Researcher: The target is the YlqD protein: MEMKSIKVKRPIKIKTVVTDKFKQQAQEELNKEIHLLDSQIMQLELQSKQIQDQASEFSNLYGDNSVDQIKQALEEIVRRLQQMSELKNEMVSQKESISHLALNNVIITGSLENYVELRTGENIYDKFHEAEILVKDGVIQEIRD

The starting design is an 83-residue minibinder: SLELIVSRMALVIQVLGSPEAAYELVREFRRAVRARGEDDIEITLEVRPGRDADGRPQHVFHVEATRTSDGSTETSSTTVEVN

Here is the predicted structure of the unmutated complex.
């Protein structure tokens, strides 16, 4: 039997210990993202109003409001606003969830990946299991490979 | 006014962002202006490829409205860049 090998990606789960510092930093990060979304929402709402006002002014001057591209632009803005509102609501919900986390609980906060080499004759499940990294306040506490 | 025509088209182009939508928009605006009897207004669109500061592809839209009457010419134009 010829020995052959291949490199495959394996996920590495990042688990974080809940500390007061973690909660504060997570809340601050979500607040920044919500603030950016609020700014984008305000810009889109202003753009929508500008298009509506100019559509009305144009219709007063030229009479016909059958410009389909104006309608399509307004509909696209509504779609984008809906997406941003849903994302904002999710972030607000995440802030609420973080505030209720018990100290010293362990939660999943992300994932990385590395390559593992699989060889003919090896048991794939011995090598392709999920690895874990435990972190507390940015410091790696434990690596389970 | 010519500025109103150009500024309205630019706002819509910024949202829709495609050359196909922009050409259709120009056609629709030409129709509206002509229906009002303002045959002295010419609307033109030029679309060029471009790149933003990060090197990503863009469409560069140049929209121009021109009125010519009794030997005088008035022009308004703007440029819209969309990724």
């Amino acid at each position: 039997m010829e020995m052959k090998s291949i490199k495959v990606k394996r996920p590495i789960k990042i688990k974080t210990v809940v500390t007061d510092k973690f909660k504060q930093q997570a809340q601050e990060e979500l607040n920044k993202e919500i603030h950016l979304l609020d700014s984008q929402i305000m810009q889109l709402e202003l753009q929508s109003k500008q298009i509506q006002d100019q559509a009305s002014e144009f219709s007063n001057l030229y009479g016909d409001n059958s410009v389909d591209q104006i309608k399509q632009a307004l509909e696209e803005i509504v779609r984008r606003l809906q997406q941003m509102s849903e994302l904002k609501n999710e972030m607000v919900s995440q802030k609420e969830s973080i505030s209720h986390l018990a100290l010293n609980n362990v939660i999943i906060t992300g994932s990385l990946e590395n390559y593992v080499e699989l060889r003919t004759g090896e048991n794939i499940y011995d090598k392709f299991h999920e690895a874990e990294i435990l972190v507390k306040d940015g410091v790696i506490q434990e690596i389970r490979d | 006014s010519l500025e109103l025509i150009v500024s309205r088209m630019a706002l819509v182009i910024q949202v829709l962002g495609s050359p196909e939508a922009a050409y259709e928009l120009v056609r629709e605006f030409r129709r509206a202006v002509r229906a009002r009897g303002e045959d002295d207004i010419e609307i033109t669109l030029e679309v060029r490829p471009g790149r933003d500061a990060d090197g990503r592809p863009q469409h560069v839209f140049h929209v121009e409205a021109t009125r010519t009457s009794d030997g005088s010419t008035e022009t308004s134009s703007t440029t819209v860049e969309v990724n």

Where do they meet?

Modeller: The binder's first two helices lie against a helical stretch of the target, from Q47 to R80, interrupted by a loop at N65 to V67. The target offers hydrophobic and aromatic side chains, including I51, F58, Y62 and I70, among polar ones such as Q54 and Q69. All structures and binding effects here are computed estimates that experiments would need to confirm.

Researcher: What would you expect the binder mutations A21V/E24K/F29R to do to binding?

Modeller: Probably weaken it greatly, so the starting design remains the baseline. In helix 2, A21 grazes target Q69, E24 rests against it, and F29 lies on target F58, V67 and I70. The variant has no reliable predicted pose. Putting a charge on that hydrophobic patch may be costly, but this step cannot separate the mutations.

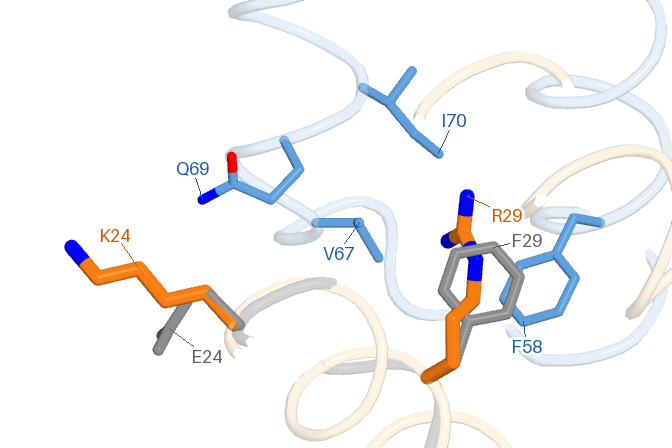
F29R and E24K on the baseline pose near target F58, V67, Q69 and I70, with old side chains gray, new ones orange and target residues blue. Dashes in these pictures mark polar contacts in a single prediction; a bond that most other predictions lack is treated as absent in the text.

Researcher: Comment on whether Q14L/V33I/E38R favours or disfavours binding.

Modeller: It strongly disfavours predicted binding and is dropped. Binder Q14 only brushes target Q47, while V33 in helix 2 and E38 in a loop both touch target Y62, the glutamate also by a hydrogen bond. The variant cannot be placed with confidence, so no new contacts reveal which change is responsible.

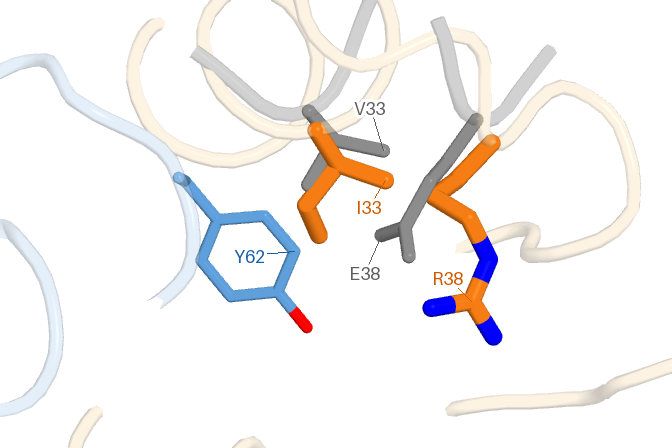
V33I and E38R beside target Y62.

Researcher: What happens if we go with I5V?

Modeller: Predicted binding gets weaker, so isoleucine stays. From helix 1 it packs against target Y62, which the shorter valine hardly reaches. Binder R8 gains a salt bridge to target E57 but leaves target A55 and I70, and binder S7 loses its hydrogen bond to target Q54. Isoleucine's extra reach may help seat the helix.

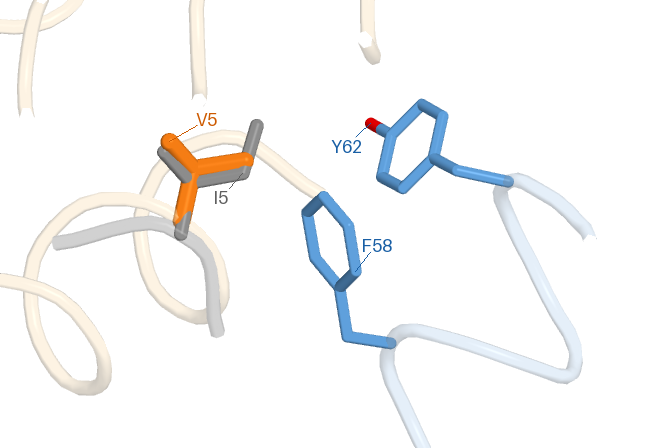
I5V with target F58 and Y62.

Researcher: What would you expect from L11N/R36A/H59N?

Modeller: Much stronger predicted binding, and this becomes the baseline. In helix 1, L11 lies against target Q50, I51 and Q54, whereas asparagine hydrogen-bonds to Q54, a natural pairing of amides. In helix 2, R36A gives up a hydrogen bond to the backbone of target L61 but still touches target Y62. Binder position 59, in strand 2, makes no lasting contact either way.

Elsewhere, the backbone of binder S1 gains a hydrogen bond to target Y62, binder A32 meets target N65, and binder R8 loses its backbone-mediated bonds with target Q54. No single mutation can take the credit.

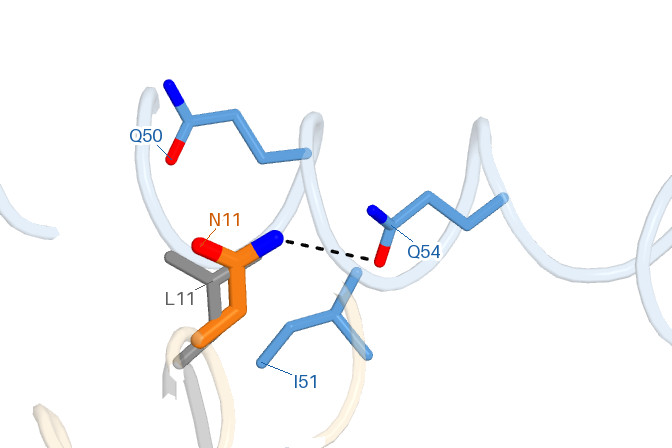
L11N with target Q50, I51 and Q54.

Researcher: Does R8L favour or disfavour binding?

Modeller: It favours binding in the prediction and joins the baseline. This helix 1 arginine hydrogen-bonds to the backbone of target I51 and lies across target Q54, F58 and I70. Leucine trades that bond for packing against I51 and keeps the other partners. Binder I5, N11 and V12 also gain contacts with target F58, I51 and A73, respectively. Removing a long, charged side chain from these largely hydrophobic surroundings plausibly lets the helix settle.

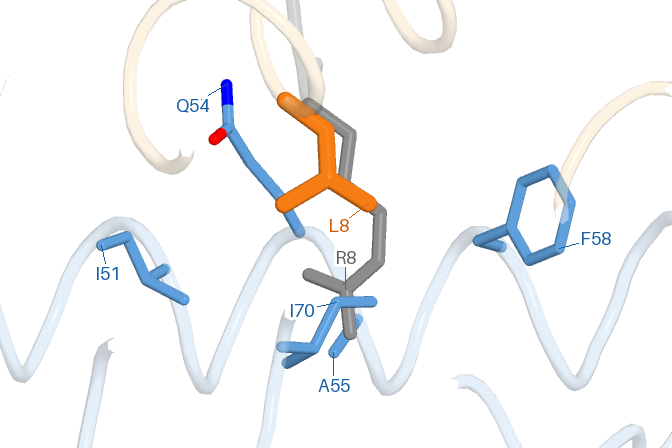
R8L among target I51, Q54, A55, F58 and I70.

Researcher: What happens with E24R?

Modeller: Predicted binding is roughly unchanged, so E24 stays. Either side chain leans on target Q69 from helix 2, and that neutral partner seems indifferent to the charge.

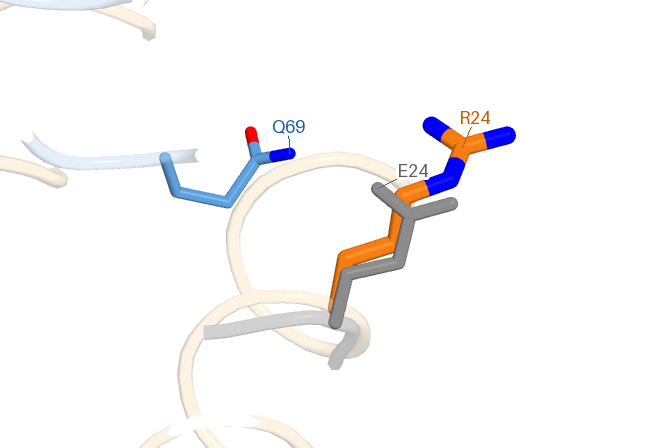
E24R beside target Q69.

Researcher: What would you expect L4K to do, if anything?

Modeller: Probably nothing to modelled binding, and the baseline holds. Early in helix 1, leucine covers target Q54, E57 and F58. Lysine instead forms a salt bridge with E57, while binder I5 and V33 lose target F58. The charge pairing may just offset the lost packing.

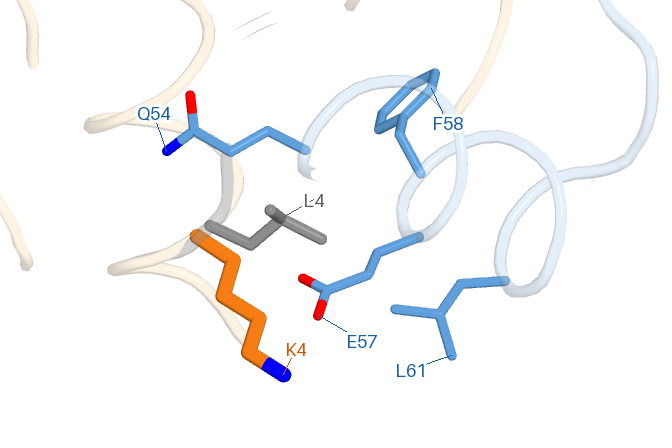
L4K with target Q54, E57, F58 and L61.

Researcher: Comment on whether F29S favours binding.

Modeller: It is predicted neither to help nor to hurt, and is not kept. The ring sits against target F58, V67 and I70, while serine only skims F58 and V67. Binder E28 loses a hydrogen bond to target D68 but also escapes its like charge. The contacts do not clearly explain why losing the ring costs so little.

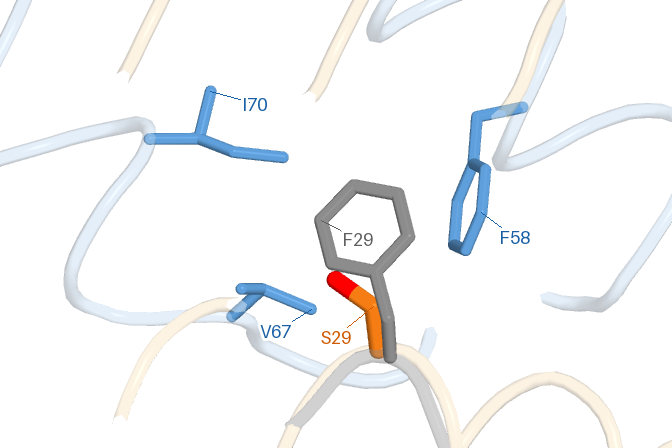
F29S with target F58, V67 and I70.

Researcher: What happens if we go with L16W?

Modeller: Computed binding stays about level, so leucine remains. In helix 1 it touches target Q69, Q72 and A73, whereas tryptophan rests on target E76. The larger ring seems to relocate the contact without improving it.

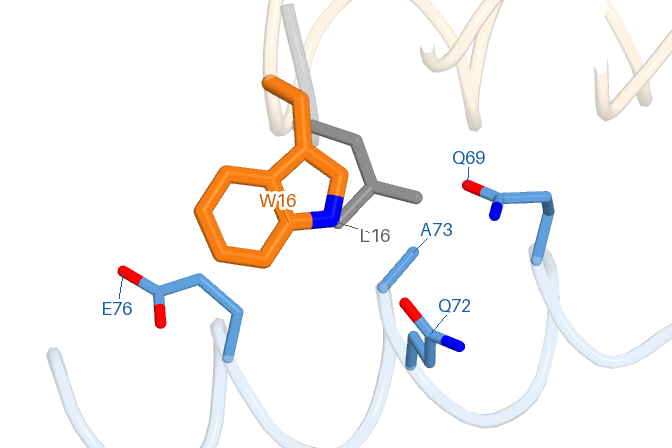
L16W near target Q69, Q72, A73 and E76.

Researcher: What should L4K/L8W/N11S do to binding strength?

Modeller: It is expected to weaken it, and is discarded. Binder K4 again pairs with target E57, and S11 preserves the hydrogen bond to target Q54. Tryptophan, however, leaves target I51 and I70 for E57, L61 and Y62, while binder I5 loses target F58 and Y62. The ring may crowd out its neighbour, though its effect is not isolated.

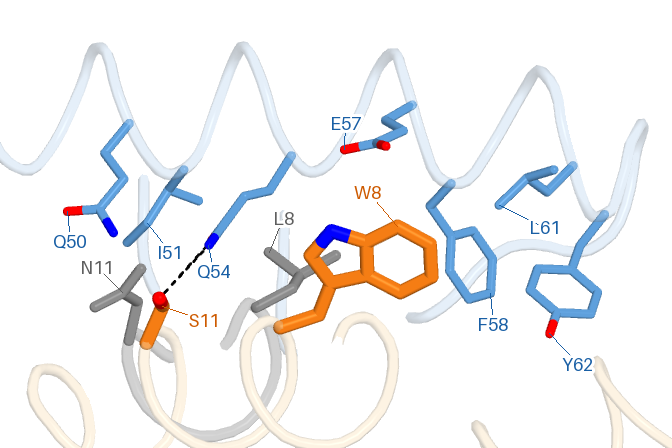
L8W and N11S with target I51, Q54, F58, L61 and Y62.

Researcher: Does S1P favour or disfavour binding?

Modeller: Neither, by prediction, so serine stays. Its backbone hydrogen bond to target Y62 gives way to proline's glancing contact with target L61 and Y62. Binder E38 gains a hydrogen bond to that tyrosine, perhaps compensating for the change at the terminus.

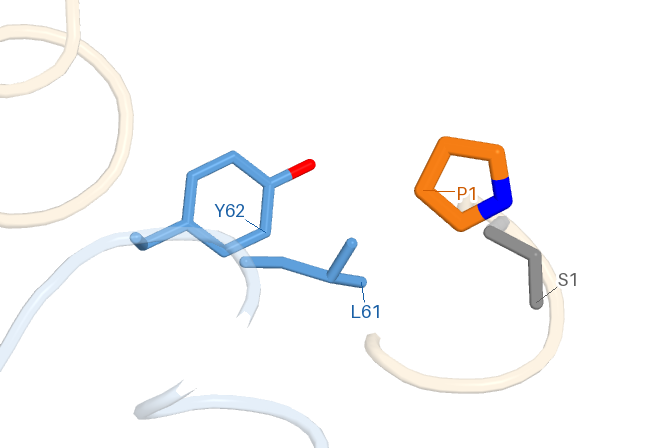
S1P beside target L61 and Y62.

Researcher: What happens with A32V?

Modeller: Nothing much to predicted binding, and the baseline stands. This helix 2 alanine touches target F58 and N65, while valine retains only F58. The added bulk brings no evident benefit.

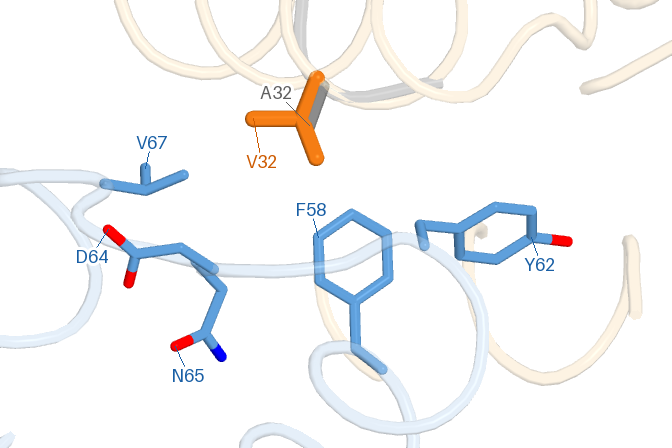
A32V near target F58, Y62, N65 and V67.

Researcher: What would you expect from E38R alone?

Modeller: No real change in computed binding, so it is not adopted. Both side chains lie against target Y62; binder I41 gains contact with it as binder S1 loses its hydrogen bond. This baseline tolerates the charge reversal, though that does not settle its role in the earlier combination.

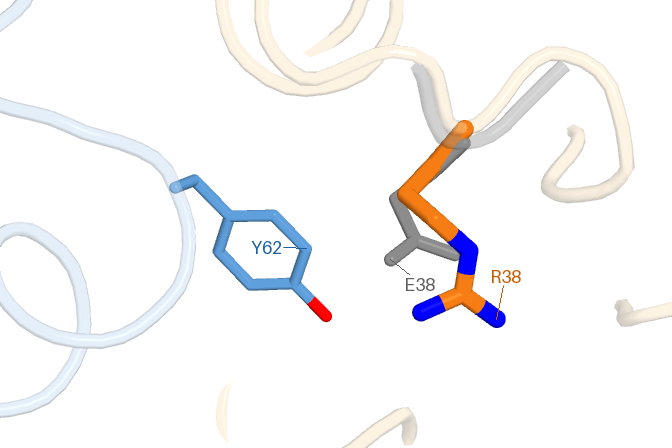
E38R beside target Y62.

Researcher: Comment on whether N11D favours binding.

Modeller: The predicted effect is neutral, and asparagine stays. The similarly shaped aspartate also touches target I51 and hydrogen-bonds to target Q54, suggesting that size and hydrogen bonding matter more here than charge.

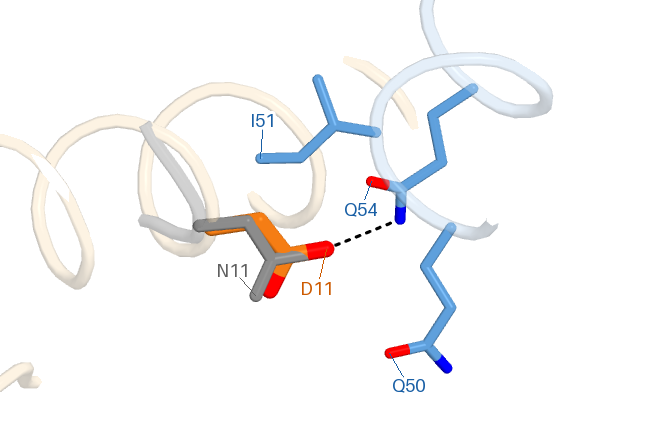
N11D with target Q50, I51 and Q54.

Researcher: What happens if we go with V15I?

Modeller: Modelled binding is about the same, so valine remains in helix 1. Isoleucine loses target Q47 but retains target A73, E76 and I77. The hydrogen bond to target R80 comes from the binder's backbone, so either branched residue can supply it.

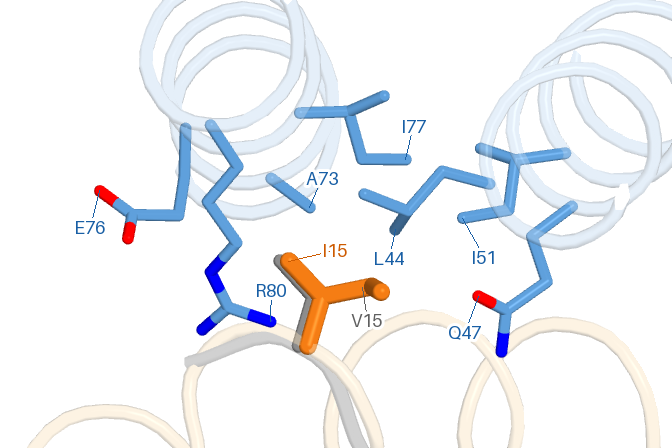
V15I among target Q47, A73, E76, I77 and R80.

Researcher: What would you expect from V15I/E28Q/H62R?

Modeller: Little change in predicted strength, and none is carried forward. I15 behaves as before, and binder position 62, in strand 2, has no stable target partner. In helix 2, glutamine preserves E28's hydrogen bonds to the backbone of target D68 and Q69 while removing the like charge near D68. That repulsion may therefore be minor.

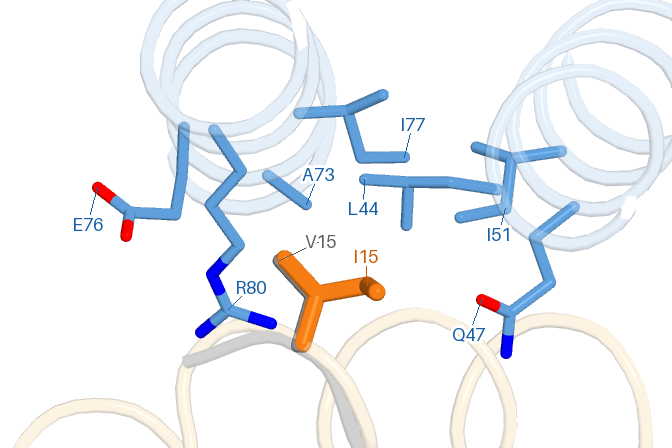
V15I, within the combined variant, near target A73, E76, I77 and R80.

Researcher: Does L8M/V15R/A36W favour or disfavour binding?

Modeller: It heavily disfavours predicted binding, so the baseline holds. Binder L8 sits on the patch around target F58, V15 beside target A73 and I77, and A36 against target Y62. No dependable pose emerges for the variant. Arginine's charge or tryptophan's bulk could be hard to accommodate, but methionine cannot be cleared either.

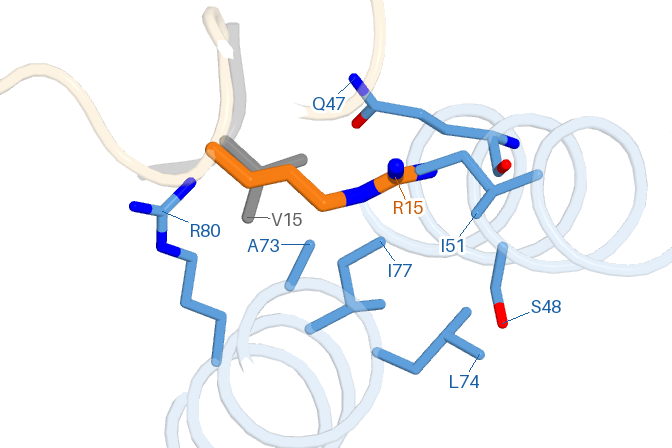
V15R on the baseline pose near target Q47, I51, A73, I77 and R80.

Researcher: What happens with L8P/A21S/I41V?

Modeller: Predicted binding is roughly unchanged, and the variant is not kept. Of leucine's partners, proline retains only target Q54. Binder position 21 still grazes target Q69, and position 41, in strand 1, loses its faint contact with target Y62. Proline usually disrupts helices, and the contacts do not explain this tolerance.

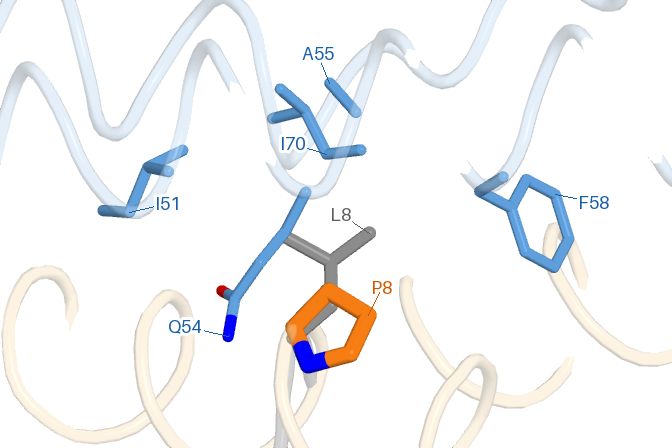
L8P with target I51, Q54, A55, F58 and I70.

Researcher: Which design comes out best overall?

Modeller: The one carrying R8L/L11N/R36A/H59N, with a confidently modelled interface and far better predicted binding than the start: SLELIVSLMANVIQVLGSPEAAYELVREFRRAVRAAGEDDIEITLEVRPGRDADGRPQNVFHVEATRTSDGSTETSSTTVEVN

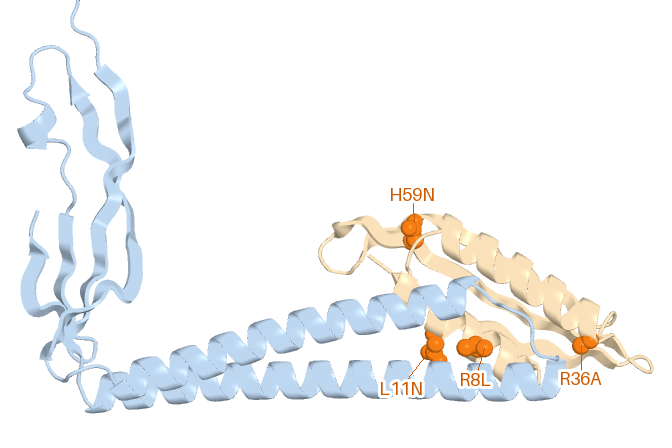
The final complex, with the target pale blue, the binder pale orange and its mutated side chains as orange spheres.

Researcher: What does this target want from a binder?

Modeller: The predictions favour a largely hydrophobic helix 1 face. Binder I5 reaches target F58 and Y62, L8 covers target I51, F58 and I70, and V12, V15 and L16 gather around target A73. Leucine over arginine at 8 and isoleucine over valine at 5 are the clearest individual preferences. Alongside them, binder S7 and a small polar residue at 11 hydrogen-bond to target Q54.

On helix 2, glutamate or glutamine at 28 bonds to the target backbone, and alanine suffices at 36. Binder positions 4, 16, 24 and 38 tolerate quite different side chains. The predictions caution against arginine at 15 or 29 and tryptophan at 8 or 36, though that evidence comes only from combined mutations.